Engineering a nanobody against a RelE/StbE family toxin

The target is a RelE/StbE family addiction module toxin from Actinomycetes.

Target sequence: MSVRWSIEFSEEVRIWYAGLTPTGKASTDRVLERLALQGNMLRMPHSRPLGDGLHELRFSCENVNRRITYVFDPDRRVVTLTTFRKQRQNERTEVLRARRAQAAHEASRHAEEKNGRRS

Starting nanobody, numbered sequentially like the target: QVQLQESGGGLVQAGGSLRLSCTASGRTSSIGAMGWFRQAPGKEREFVATVNWSGTSTDYADSVKGRFTISRDNAKNTVYLQMNSLKPEDTAVYYCAATFDWWTTNLKNYDYWGQGTQVTVSS

Predicted starting complex, target first:
Amino acid sequence: MSVRWSIEFSEEVRIWYAGLTPTGKASTDRVLERLALQGNMLRMPHSRPLGDGLHELRFSCENVNRRITYVFDPDRRVVTLTTFRKQRQNERTEVLRARRAQAAHEASRHAEEKNGRRS
Amino acid sequence: QVQLQESGGGLVQAGGSLRLSCTASGRTSSIGAMGWFRQAPGKEREFVATVNWSGTSTDYADSVKGRFTISRDNAKNTVYLQMNSLKPEDTAVYYCAATFDWWTTNLKNYDYWGQGTQVTVSS
Repeated sequence: MSVRWSIEFSEEVRIWYAGLTPTGKASTDRVLERLALQGNMLRMPHSRPLGDGLHELRFSCENVNRRITYVFDPDRRVVTLTTFRKQRQNERTEVLRARRAQAAHEASRHAEEKNGRRS
Repeated sequence: QVQLQESGGGLVQAGGSLRLSCTASGRTSSIGAMGWFRQAPGKEREFVATVNWSGTSTDYADSVKGRFTISRDNAKNTVYLQMNSLKPEDTAVYYCAATFDWWTTNLKNYDYWGQGTQVTVSS
């Protein structure tokens, strides 16, 4: 019995993914499958904890160093937040952007739990 | 908007095979995973199979593992369910579903649903 984690795309990540070439989607799918199979057990070099429950998935896609930020939600769900190309000096700014997305997601989840709805 | 159209249901003897098809139309570039669910009379709708966009990740309900195969042809915007070694307990309305998510087996995460196709397995 294999239990895979679900992987939910944020709007930003979904739009990015939809725009990939078939080869880019295949590369991304291999990394997402690893995350789905390993869940919160996935470690460096594939995933790095950023603190406060925020994580980043790390891989090459279409010849760039790609990052996807994500959190773990209840019921074995991975919720993606942002994506960015890793550049020499941009990580601090992108992590701050991801923390804002994390806070918005957490606020939305609390509202859904109160109303019994899920996005 | 995404519309889903199932086909391929019917009456078949136990031990037989059927292939269901589901064609997506509309904003199909936004679809991530697709899947099949089923509902027998008097029962709740249950998960049968799911496949991600590339066809590389699949999962099945325990009751159908080894007998059913899900596959996907993105050029035709179509997902298939090959059902072999059919049993009377497989009798149900089969629903095609699509989600924006990369992959999930959870019925609540599927955004679009077809009208369903009846599969009846006689003994």

All structures and effects described here are computed predictions, and none is an experimental measurement.

The mutation N52L, in the nanobody's CDR2, is predicted to weaken binding severely. N52 only grazes target D29, yet with leucine in its place the complex can no longer be modelled reliably. So light a contact does not explain the loss. Asparagine may help shape the loop, or leucine may sit poorly beside a charged carboxylate.

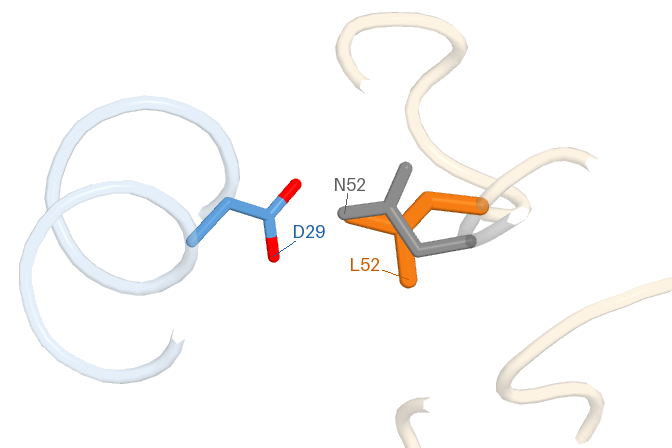
N52L near target D29, with the old side chain in gray, the new one in orange and target residues in blue. These views use one predicted model apiece and draw its polar contacts as dashes; only those that persist from model to model count as bonds in the text.

S54R, also in CDR2, leaves predicted binding essentially unchanged. Serine hydrogen-bonds to the helical target residue D29, whereas arginine forms a salt bridge with it and reaches target A26. Elsewhere, nanobody D101 and N109 gain hydrogen bonds to the target. One polar contact with D29 seems to substitute for another, and the starting sequence remains the current lead.

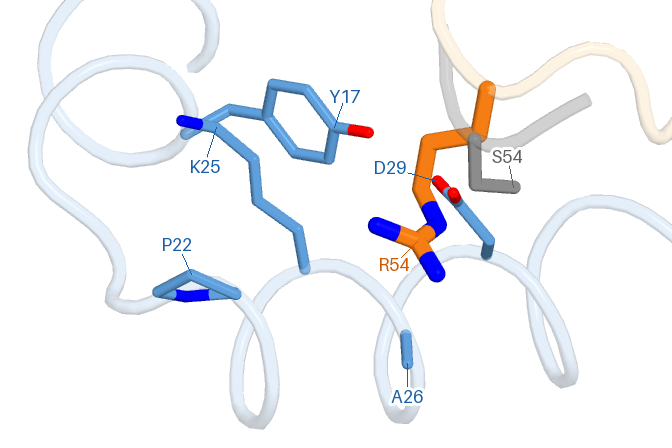
S54R with target residues including K25, A26 and D29.

The double mutant W53Y+D101R underperforms in silico. In CDR2, W53 rests against target K25, while the smaller tyrosine only brushes target Y17. In CDR3, arginine removes the potential repulsion between D101 and target E8 but brings its own positive charge near target R77. Lost packing or the exchange of one unfavorable pairing for another could account for the result.

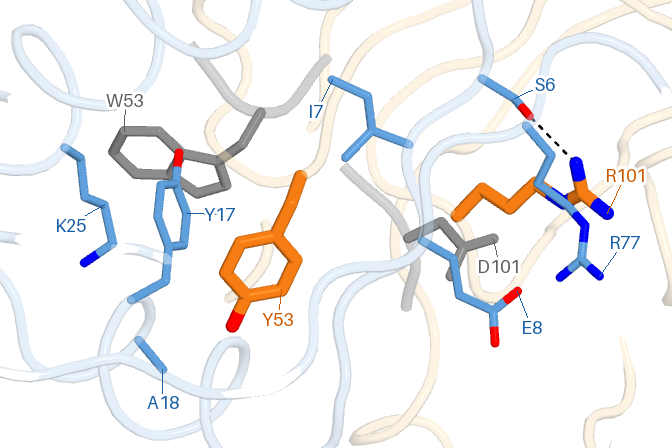
W53Y+D101R with target residues including E8, Y17, K25 and R77.

W102R is predicted to diminish binding drastically. W102, in CDR3, lies against target I7, F9, D29, L32 and E33, hydrogen-bonds to D29, and pairs its backbone with that of I7. The arginine mutant yields no dependable model of the complex. Although the nearby acids might seem to invite a positive charge, this site probably needs a broad ring that covers its hydrophobic residues.

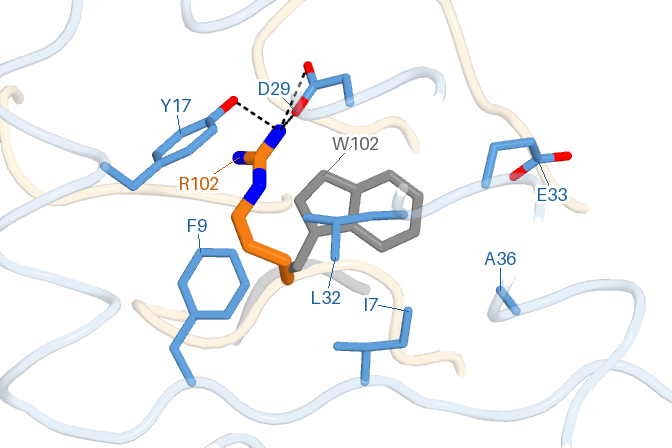
W102R with target residues including I7, F9, D29, L32 and E33.

T58S has no appreciable effect on predicted binding. Threonine and serine at this CDR2 position both make only glancing contact with target R4, so the methyl group appears dispensable. A salt bridge appears between nanobody D101 and target R77 without any net benefit, and the mutation is not kept.

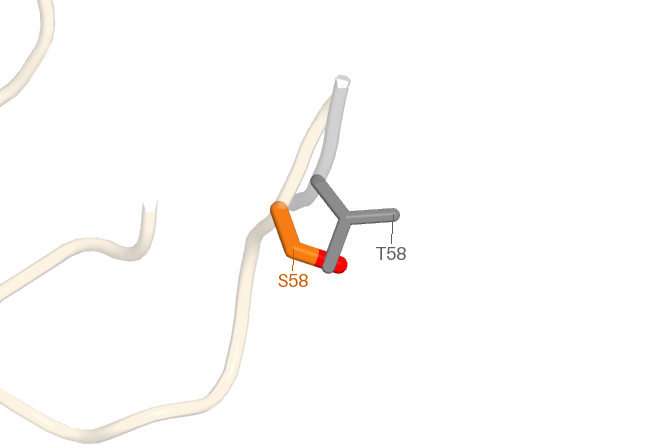
T58S, with no target residue close enough to be drawn.

Combining W53F+T104Y is predicted to weaken binding. The pair shrinks the CDR2 ring that meets target K25 and places a bulky ring in CDR3, where threonine only skims target S6. The mutant's placement on the target is uncertain, so neither mutation can be singled out. Both mutants that replace W53 have fared worse, but each carries a second change.

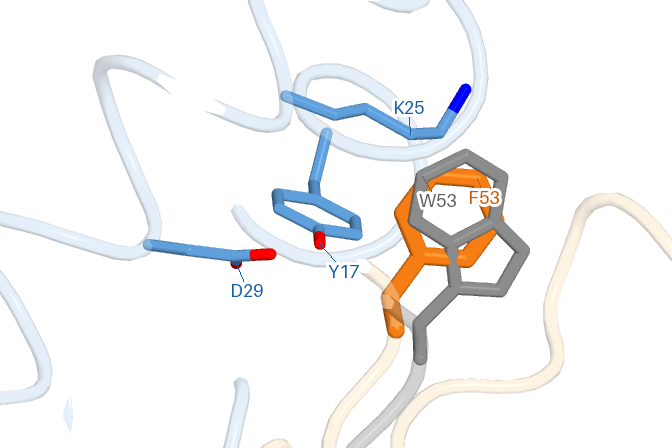
W53F with target Y17, K25 and D29.

S30W+W103F outperforms the starting nanobody in silico. In CDR1, S30 hardly reaches target R14, whereas tryptophan lies against both R14 and A18 on a target helix. In CDR3, phenylalanine gives up the contact W103 made with target W5 but keeps the contact with R4 and the backbone hydrogen bond to I7. The backbone of nanobody T58 also gains a hydrogen bond to target R4. The added helix coverage is a plausible source of the gain, though the mutations are not tested separately. This mutant becomes the current lead.

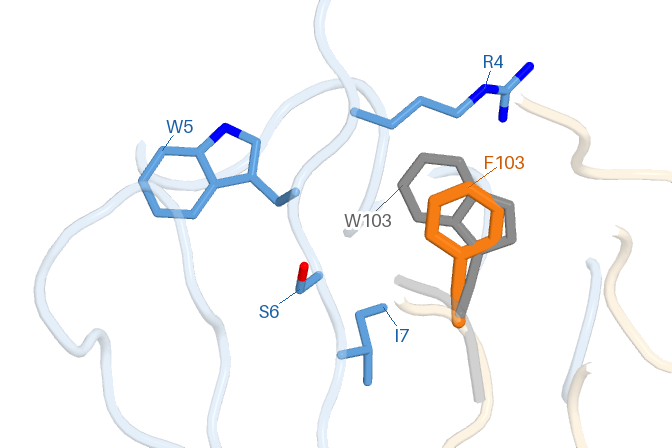
W103F with target R4, W5, S6 and I7.

With N52D+F100W, predicted binding is sharply diminished, and no trustworthy arrangement of the complex emerges. Aspartate puts a negative charge beside target D29, and tryptophan enlarges a CDR3 side chain already in contact with target R14. Repulsion or crowding could be responsible. Together with N52L, the result hints that position 52 is more sensitive than its slight contact suggests.

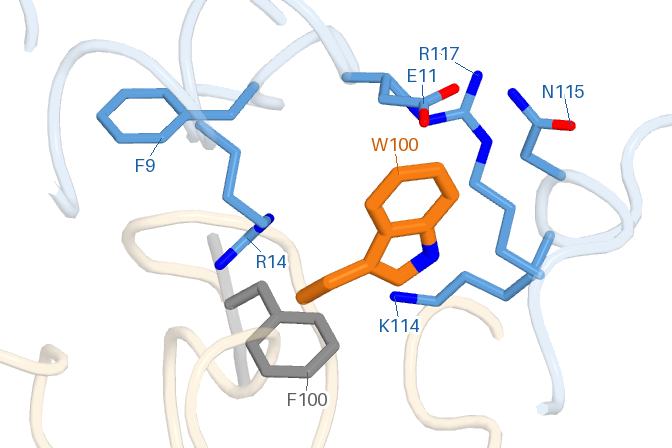
F100W with target residues including F9, E11 and R14.

T104V is predicted to boost binding. Valine has nearly the shape of threonine, with a methyl group in place of the hydroxyl. T104 lightly contacts target S6 and R77, while V104 lightly contacts the target strand at S6, I7 and E8, and nanobody N109 gains a hydrogen bond to E8. A compact nonpolar group may settle more easily here than a hydroxyl that lacks a target partner. The current lead now carries S30W+W103F+T104V.

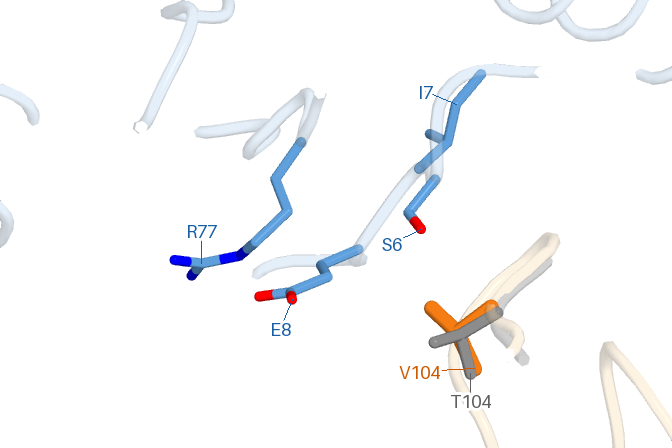
T104V with target S6, I7, E8 and R77.

S54K underperforms the current lead by a wide margin in silico. S54 sits against target D29 and hydrogen-bonds to it through both backbone and side chain. Lysine loses these bonds and makes only faint contact with target A26 and D29. Arginine was tolerated here in the starting nanobody, so positive charge alone is apparently insufficient. Its flat guanidinium group may hydrogen-bond in ways that lysine's amine cannot match.

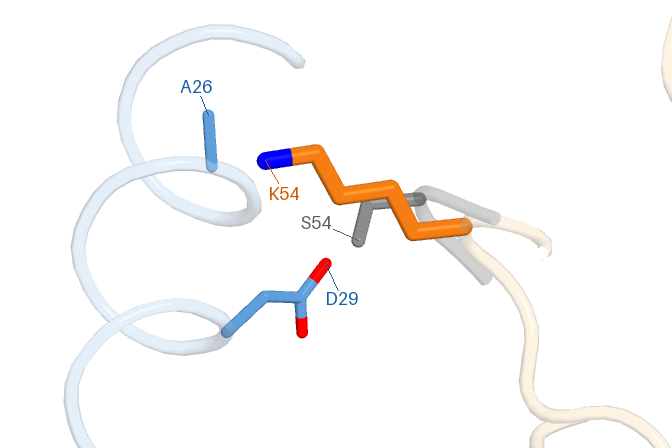
S54K with target A26 and D29.

S54R+S57I is predicted to strengthen binding greatly. R54 lies along target D29 and forms a salt bridge with E33, despite approaching the positively charged target R30. At position 57, a serine hydrogen bond to target R4 gives way to isoleucine packing against E33, A36 and L37. Nanobody T56 and D59 also settle against target E33 and R4, respectively.

Because S54R alone was neutral in the starting nanobody, it is tempting to credit isoleucine for covering a hydrophobic patch of the helix. However, S57I is not tested alone, and arginine now has a different salt-bridge partner, so the two may cooperate. Both join the current lead.

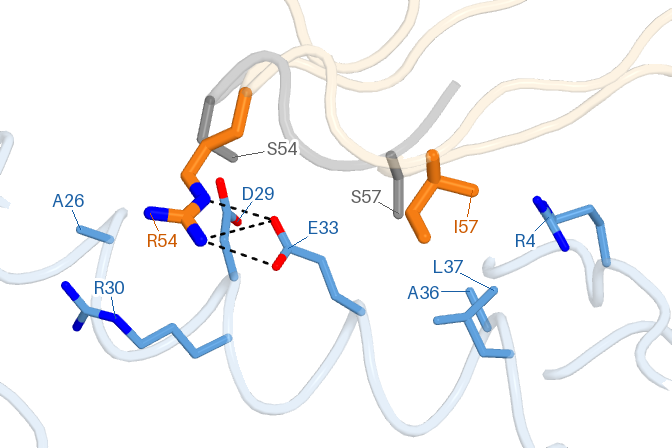
S54R+S57I with target residues including D29, R30, E33, A36 and L37.

V104N is predicted to diminish binding. Asparagine engages target S6 more closely than valine does and hydrogen-bonds to it, but the light contacts with I7 and E8 disappear. Elsewhere, nanobody R54 gains a salt bridge to target D29, nanobody D101 approaches the similarly charged target E8, and nanobody S29 loses a backbone hydrogen bond to target K25. As with threonine, a polar group at 104 seems less suitable than valine, perhaps because the new bond does not repay the cost of shedding water.

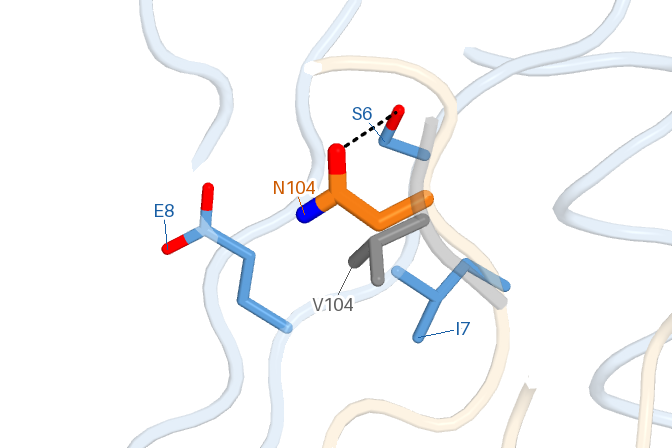
V104N with target S6, I7 and E8.

The mutant S29H+F103V underperforms badly in silico. In CDR1, histidine loses the backbone hydrogen bond that S29 makes to target K25 and only skims target A18. V103 has no persistent contact with the target, forfeiting the backbone pairing with I7. In CDR2, R54 and T56 lose their polar bonds to target E33, although N52 gains one to D29. Either mutation could start this broad rearrangement, which shows that backbone bonds can depend on side-chain choices.

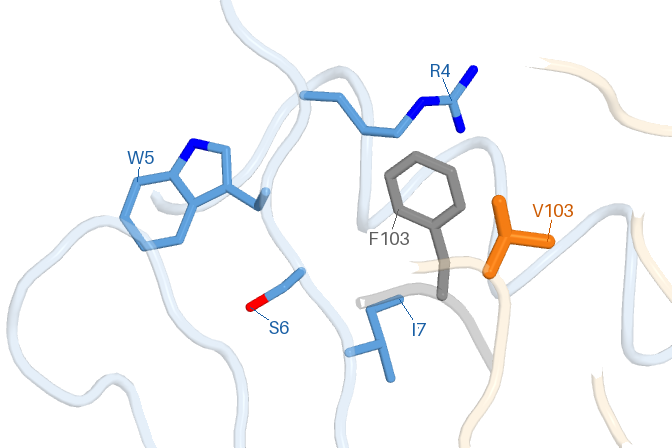
F103V with target R4, W5, S6 and I7.

W30Y+R54W is predicted to weaken binding markedly. Tyrosine touches the same target residues as W30, namely R14, I15 and A18. W54 lies against target K25, A26 and D29 and hydrogen-bonds to D29, but it cannot replace arginine's salt bridge to E33. Nanobody S29 also loses its bond to target K25. The missing salt bridge is the clearest defect, though the smaller ring at 30 may contribute.

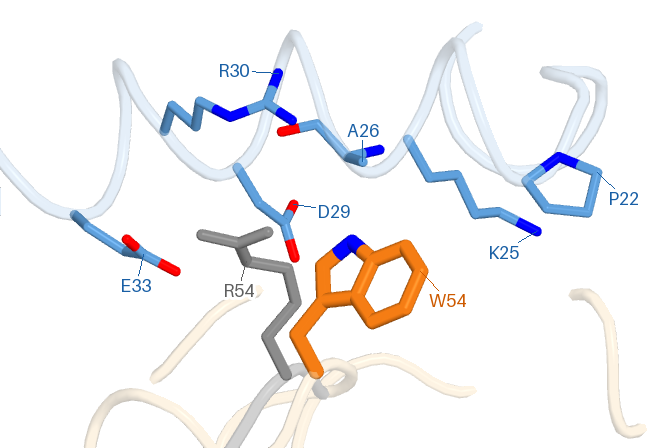
R54W with target residues including K25, A26, D29 and E33.

For V104L+N109S, the prediction is a steep loss of binding strength, with no credible bound arrangement. Both CDR3 residues make only light contacts in the current lead, V104 along target S6 to E8 and N109 with E8. Leucine may be too long for valine's space, or serine too short to serve in asparagine's place, but the contacts do not settle the matter.

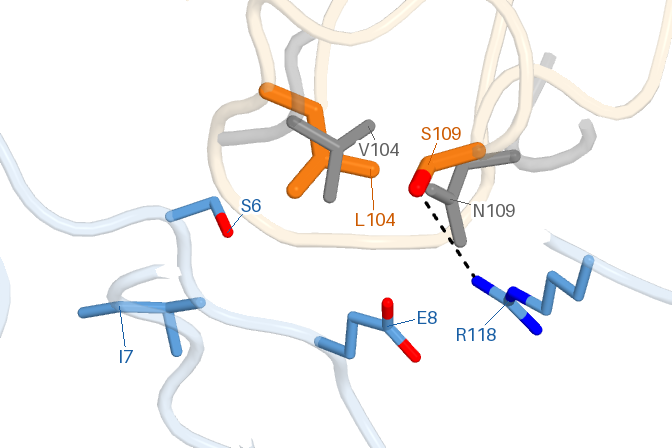
V104L+N109S with target residues including S6, I7 and E8.

N109W is predicted to diminish binding substantially. Tryptophan trades asparagine's slight contact with target E8 for packing against target R77. Meanwhile, nanobody D101 comes near the negative charge of E8, and both the S29 bond to target K25 and the R54 salt bridge to target E33 vanish. The large ring may shift the whole nanobody, gaining a local contact at the expense of distant ones.

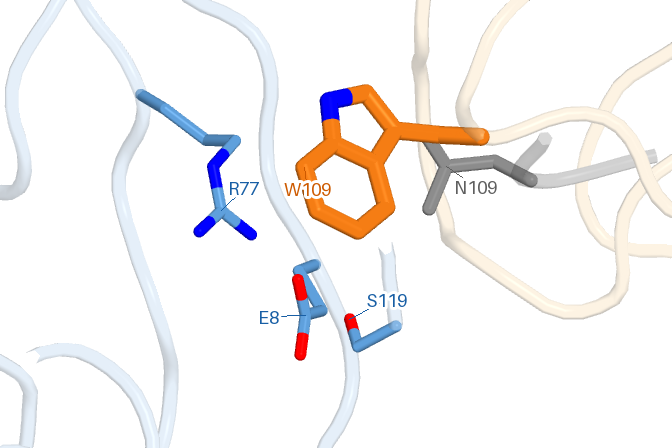
N109W with target E8, R77 and S119.

The double reversion W30S+R54S underperforms the current lead in silico. S30 cannot maintain the contacts with target R14, I15 and A18, and S54 only grazes target D29 and E33. The bond from nanobody S29 to target K25 is also lost. Since I57 is still present, the current lead's advantage appears to depend partly on W30, R54 or both.

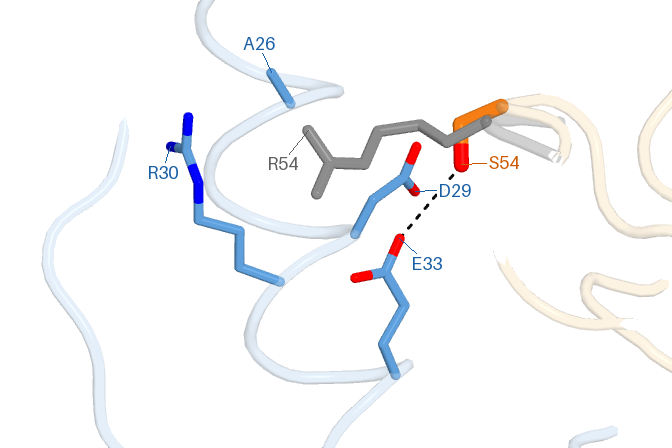
R54S with target A26, D29, R30 and E33.

R54W alone is predicted to weaken binding. Tryptophan rests against target A26 and D29 and avoids placing a positive charge near target R30, but it gives up the salt bridge to E33. That bridge seems to be worth more than the added packing. The loss is smaller than for W30Y+R54W, which suggests that tyrosine at 30 carries a cost of its own, even though it touches the same residues.

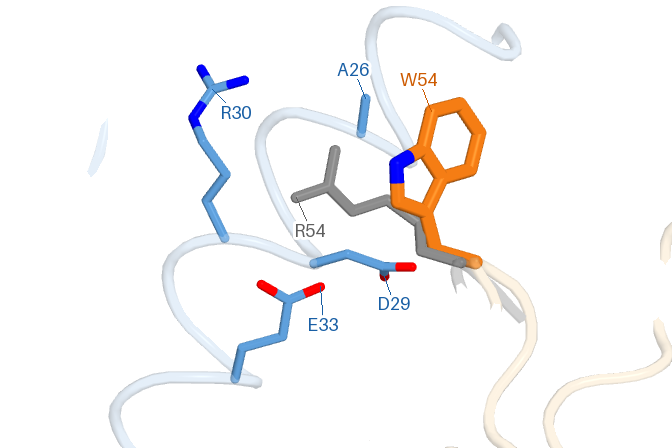
R54W with target A26, D29, R30 and E33.

The best design overall is S30W+S54R+S57I+W103F+T104V. It is predicted to bind far more strongly than the starting nanobody, and its interface is modelled with confidence.

Final sequence: QVQLQESGGGLVQAGGSLRLSCTASGRTSWIGAMGWFRQAPGKEREFVATVNWRGTITDYADSVKGRFTISRDNAKNTVYLQMNSLKPEDTAVYYCAATFDWFVTNLKNYDYWGQGTQVTVSS

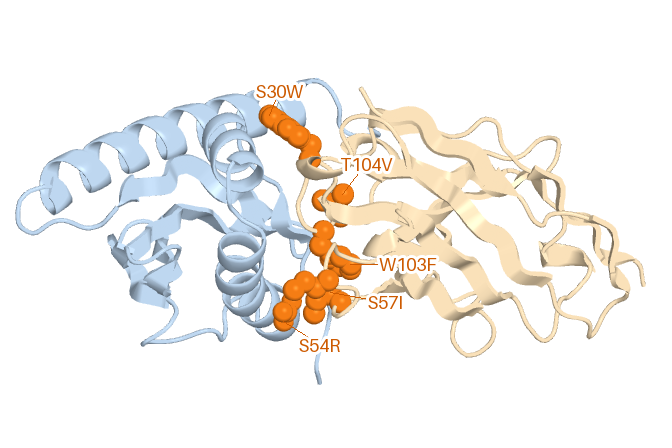
The final complex, with the target in pale blue, the nanobody in pale orange and the side chains that differ from the start as orange spheres.

The predictions favor a binder that pairs its backbone with the target strand at I7 while covering the neighboring helices. Nanobody positions 102 and 103 provide that pairing, with tryptophan at 102 spanning target I7, F9, Y17, D29, L32 and E33, and an aromatic residue at 103. Beside them, compact, nonpolar valine is preferred at 104. On the helical surface, the favored combination is tryptophan at 30 over target R14, I15 and A18, arginine at 54 reaching target E33, and isoleucine at 57 against target A36 and L37.

The predictions argue against arginine at 102, leucine at 52, lysine or tryptophan at 54, polar residues at 104 and a bulky ring at 109. Nanobody S29, W53, F100 and D101 are also best retained, although the evidence for them comes only from double mutants. An extra hydrogen bond or ring contact is not reliably a gain on this target, and the favored designs add coverage while preserving the bonds to target I7, K25 and E33.